A minibinder against a DUF2147 domain-containing protein from Xanthocytophaga

The surface that the binder covers on this DUF2147 domain-containing protein from Xanthocytophaga is made of loops and the strands beside them. One loop presents a phenylalanine and a methionine side by side, and several basic residues lie nearby.

Target sequence: MKAIRFFSFLFLSLCTVLSYTASAQTANGDAIIGIYQNQDGDRKMEVYKQDNQYFGKLIWLKTQDGKVRPGDVVLKNLSYSSNQWKGKVYAPARNTEFPATIVMPDDNTLQITAKAGFMSRSKDWKRVTSTN

Starting binder, 81 residues: SEEREARRLLREFRREMPEHGETFEKMEEVLEREGIEGLIEAAEQVYRNAKALELPPEQLERFRELVERLREIHGTEFQDD

In the starting complex, the target's F118 is met by binder residues T23, K26 and V30 of helix 2 and V46 of helix 3. Its neighbour M119 touches the binder's H20, A50, L53, L55 and F63. The end of helix 3 and the loop after it also reach the target's R94, F98 and R121.

Every structure and outcome here is predicted, and none rests on a binding measurement. Each variant is made from the best design so far, called the template, and is compared with it. Edited positions always belong to the binder.

1. The edit F to Y at position 63 is predicted to be deleterious. F63, in helix 4, rests against the target's M119, and Y63 keeps that contact, while the binder's T23 and V46 also come to touch M119. The contacts therefore do not explain the loss. One possibility is that the added hydroxyl is poorly accommodated beside a nonpolar side chain.

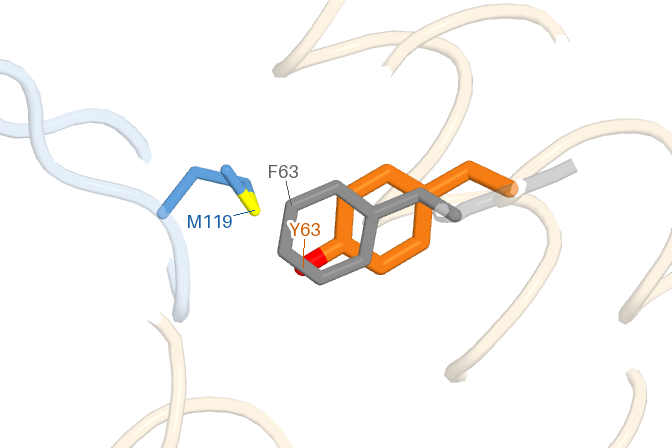
F to Y at position 63, with the old side chain in gray, the new one in orange and the target's M119 in blue. In every panel, a dashed line is a polar contact in that particular model; the description keeps to bonds found in a majority of the models.

2. With N to T at position 49, the variant is a far poorer predicted binder. N49, in helix 3, lies against the target's A116 and hydrogen bonds to its backbone. The variant cannot be placed reliably on the target, so there are no new contacts to inspect. Threonine is shorter and branches at the beta carbon, so it may be unable to reach that backbone.

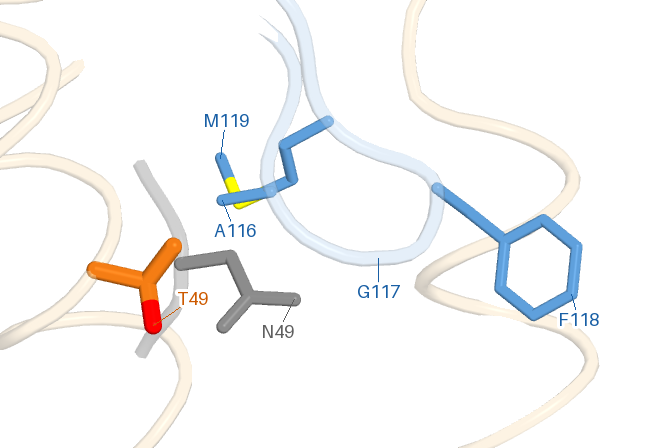
N to T at position 49, beside the target's A116, G117, F118 and M119.

3. Changing F to H at position 63 is predicted to be strongly harmful. Where the phenyl ring sits against the target's M119, the smaller, more polar imidazole only grazes it. Taken with the tyrosine variant, this suggests that the position prefers a fully nonpolar ring, and F63 stays.

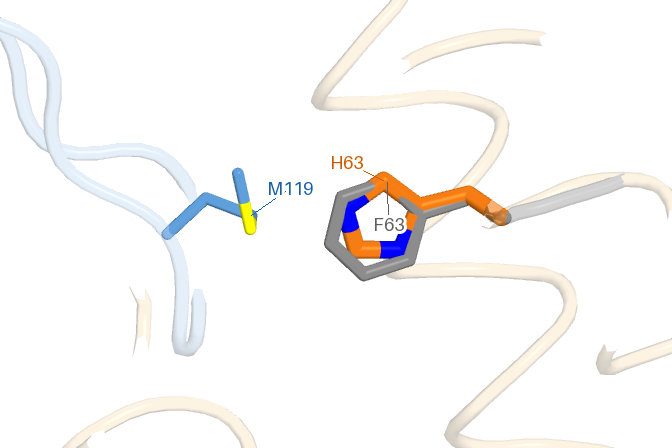
F to H at position 63 near the target's M119, with the old binder laid onto the new pose.

4. A to K at position 50 is predicted to be highly deleterious. A50, in helix 3, touches the target's M119 in the template, and with lysine no dependable arrangement of the complex emerges. A long, charged side chain probably cannot fit where a methyl group meets the methionine.

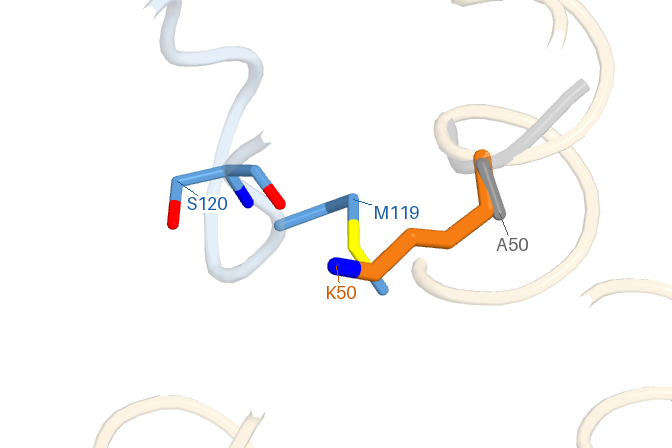
A to K at position 50 near the target's M119 and S120, with the variant laid onto the earlier design's pose.

5. The variant carrying A to V at position 50 is a much poorer predicted binder. Again the alanine contact with the target's M119 gives way to a complex too uncertain to interpret. Valine is uncharged, so charge cannot account for both results at this position. Lack of room is the simplest shared explanation, and the starting design remains the template.

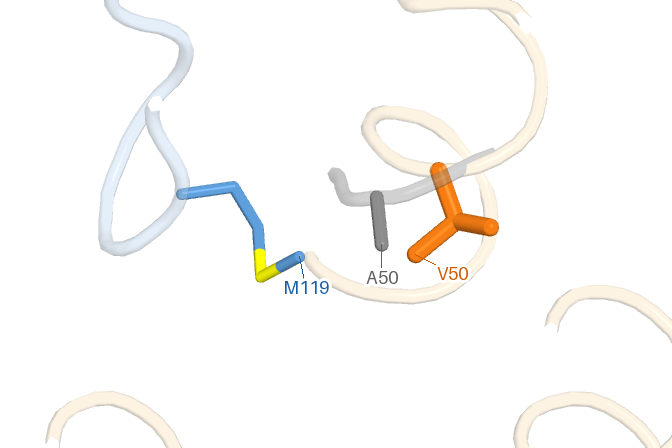
A to V at position 50, beside the target's M119.

6. Three edits made together, N to E at position 49, A to D at position 52 and L to F at position 55, are predicted to be beneficial. Whereas N49 reaches only the target's A116, E49 lies along the loop from A116 to M119 and hydrogen bonds to the backbone of G117, F118 and M119. A carboxylate is well suited to gathering the backbone NH groups of such a turn. D52, in helix 3, keeps the contact that alanine makes with the target's F98 and adds a salt bridge to the target's R94. F55, in the following loop, retains leucine's contacts with the target's M119 and R121 and also touches S120.

The surrounding contacts shift too. The target's F118 trades packing against the binder's T23 and V30 for A42 and Q45, T23 meets the target's M119, and the binder's L53 leaves the target's A116. This comparison cannot divide the credit among the edits, and all three pass into the new template.

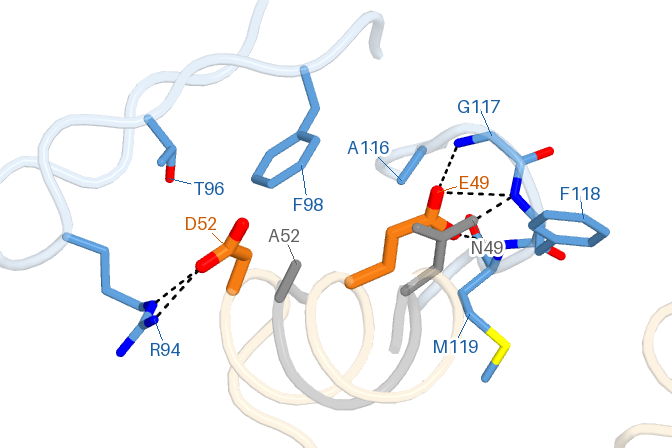
N to E at position 49 and A to D at position 52, with the target's R94, T96, F98 and the loop from A116 to M119.

7. L to I at position 53 is predicted to be very harmful. L53, at the end of helix 3, nestles among the target's F98, A114, M119 and S120, and its backbone hydrogen bonds to the target's R121. I53 still touches much of this patch, along with A116 and R121, but loses A114 and the hydrogen bond. The binder's E49 also loses its bond to the target's G117. Moving the branch closer to the main chain appears to change how the helix seats, although size and hydrophobicity hardly differ.

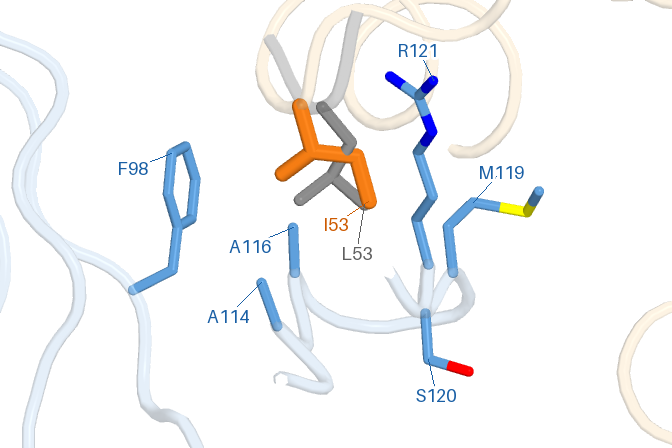
L to I at position 53, among the target's F98, A114, A116, M119, S120 and R121.

8. The edit V to M at position 30 is predicted to be neutral. In this template V30, in helix 2, only brushes the target's F118, and M30 finds no lasting partner. Elsewhere the binder's D52 picks up a contact with the target's T96. Position 30 seems peripheral enough to tolerate the change, but with nothing gained the template keeps valine.

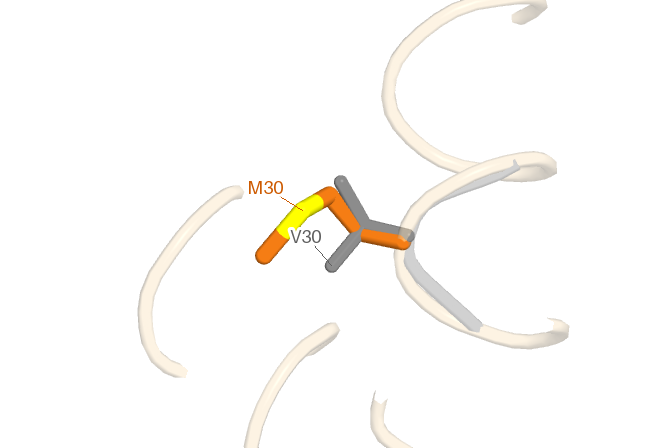
V to M at position 30, with the old binder laid onto the new pose and no target residue close enough to be drawn.

9. Q to R at position 45 is predicted to be harmless, though no improvement. From helix 3, both side chains lean against the target's F118. The contact plausibly uses the aliphatic stem they share, leaving the polar tip with little to do. The edit is not carried forward.

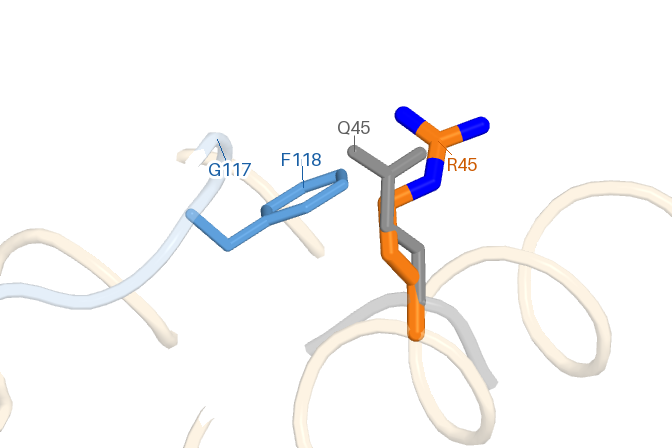
Q to R at position 45, beside the target's G117 and F118.

10. E to T at position 49 gives a poorer predicted binder. T49 touches only the target's M119, and the glutamate's hydrogen bonds to the backbone of G117, F118 and M119 all disappear. The binder's T23 loses its hydrogen bond to F118 and its contact with M119, and the binder's A42 parts from F118. New contacts, including a salt bridge from the binder's E54 to the target's R43, do not compensate. Because this edit is made alone, it supports a role for E49 itself in holding the loop.

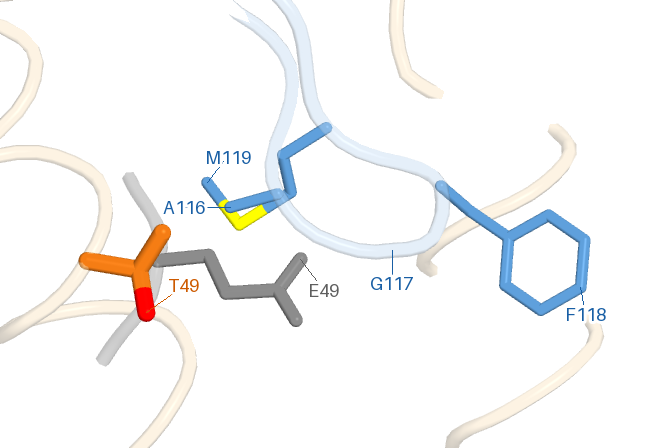
E to T at position 49, with the target's A116, G117, F118 and M119.

11. Changing E to I at position 49 is predicted to be deleterious. I49 touches the target's A116 and M119, but its hydrocarbon side chain cannot replace the glutamate's hydrogen bonds. The binder's T23 and A42 lose the same contacts as in the threonine variant. Nonpolar bulk seems a poor substitute for a polar group that reaches the loop backbone, so E49 stays.

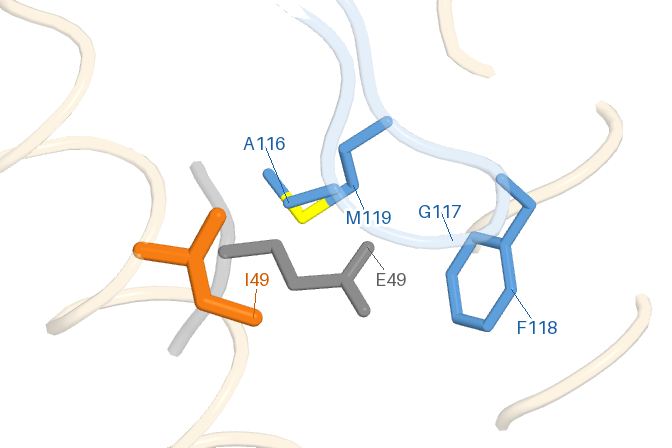
E to I at position 49, alongside the target loop from A116 to M119.

12. With L to I at position 60, the variant is a better predicted binder. Neither side chain at this helix 4 position makes a persistent contact with the target. The one gain at the interface is that the binder's V30 again rests against the target's F118. An adjustment in the packing of the binder's helices could be responsible, but the contacts do not establish a cause. I60 joins the template.

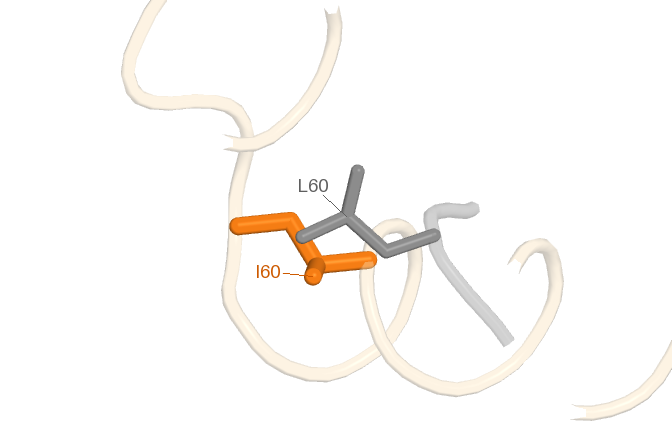
L to I at position 60, with no target residue near enough to be drawn.

13. K to E at position 51 is predicted to be helpful. K51, in helix 3, puts a positive charge close to the target's R94, and E51 turns that pairing into a salt bridge. The binder's R48 now also lies against R94 and hydrogen bonds to it through its own backbone, although this brings like charges together. The likely gain is the exchange of repulsion for attraction, with E51 and D52 giving R94 an acidic surface to settle on. This variant becomes the template.

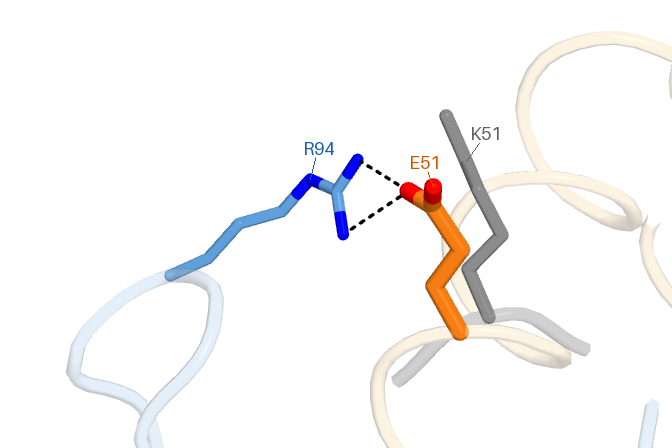
K to E at position 51, beside the target's R94.

14. The edit E to K at position 54 is predicted to be harmful. In this template E54, in the loop after helix 3, forms salt bridges with the target's R43 and K123. K54 preserves the main-chain hydrogen bond to the target's R121, but gives up the bridges and sets a positive charge near R43. The penalty is most plausibly electrostatic, and E54 is retained.

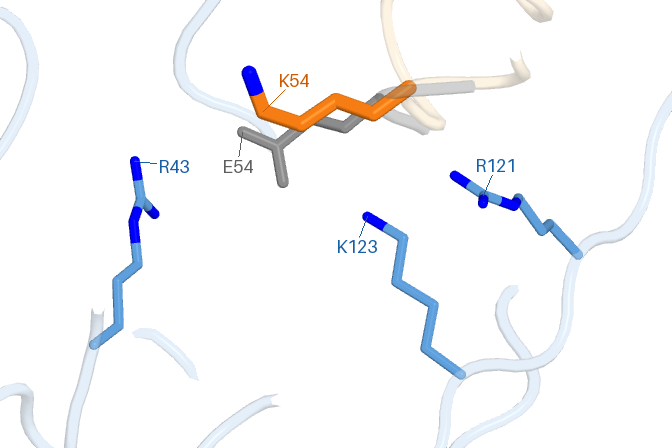
E to K at position 54, with the target's R43, R121 and K123.

15. F to Y at position 55 is predicted to be strongly deleterious. Y55 keeps the ring's contacts with the target's M119 and R121 and even adds a hydrogen bond to the backbone of S120. Meanwhile the binder's R48 loses its backbone hydrogen bond to the target's R94, and their charges move apart. These changes do not readily explain so large an effect. Accommodating the hydroxyl may cost more in desolvation or strain than its new bond returns.

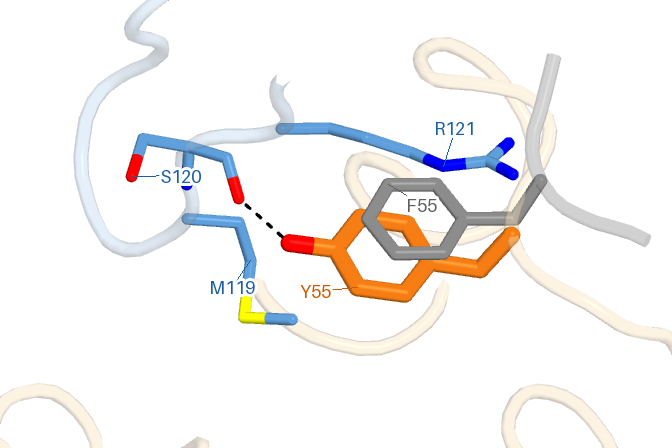
F to Y at position 55, beside the target's M119, S120 and R121.

16. The variant with A to L at position 42 is a poorer predicted binder. Both residues touch the target's F118 from helix 3. With leucine, the binder's T23 trades its hydrogen bond to the F118 backbone for a packing contact, and the binder's V30 loses touch with F118. Added contacts from the binder's L53 to the target's A114 and A116 do not make up the difference. The larger side chain probably nudges F118 out of place, and A42 stays.

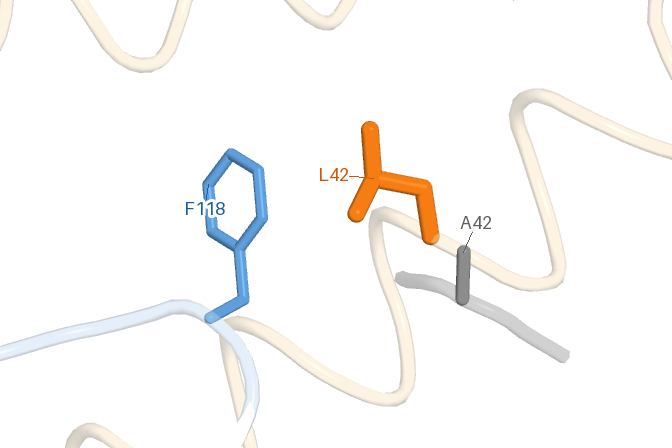
A to L at position 42, next to the target's F118.

The best design overall is variant 13, a far better predicted binder than the start, with a confidently modelled interface. It carries N to E at position 49, K to E at position 51, A to D at position 52, L to F at position 55 and L to I at position 60.

Final binder: SEEREARRLLREFRREMPEHGETFEKMEEVLEREGIEGLIEAAEQVYREAEDLEFPPEQIERFRELVERLREIHGTEFQDD

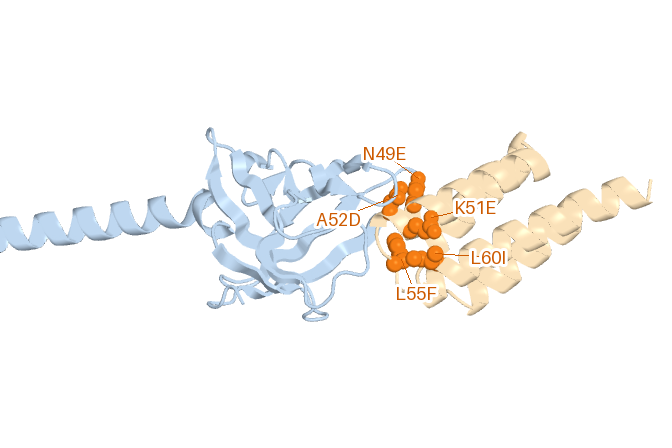
The whole final complex, with the target in pale blue, the binder in pale orange and the side chains that differ from the start as orange spheres.

For this target, the predictions favor a binder that surrounds the side chains of the target's F118 and M119 while hydrogen bonding to the backbone of their loop. Binder residues K26, V30, A42, Q45 and V46 line the site for F118, and H20, V46, L53, F55 and F63 gather around M119. The binder's T23 and E49 hold the loop backbone, with glutamate preferred over threonine or isoleucine at 49. Among the side chains tried, the fit favors alanine at 42 and 50, leucine at 53 and phenylalanine at 63. Phenylalanine also suits 55, although its advantage over leucine is never tested alone. Isoleucine at 60 helps without steadily touching the target, and positions 30 and 45 show some tolerance.

Around this nonpolar centre, the predictions favor acidic side chains: at binder positions 51 and 52 for the target's R94, and at 54 for its R43 and K123. They argue against lysine at 51 or 54, extra bulk at 42 or 50, beta branching at 49 or 53, and polar groups on the rings at 55 and 63.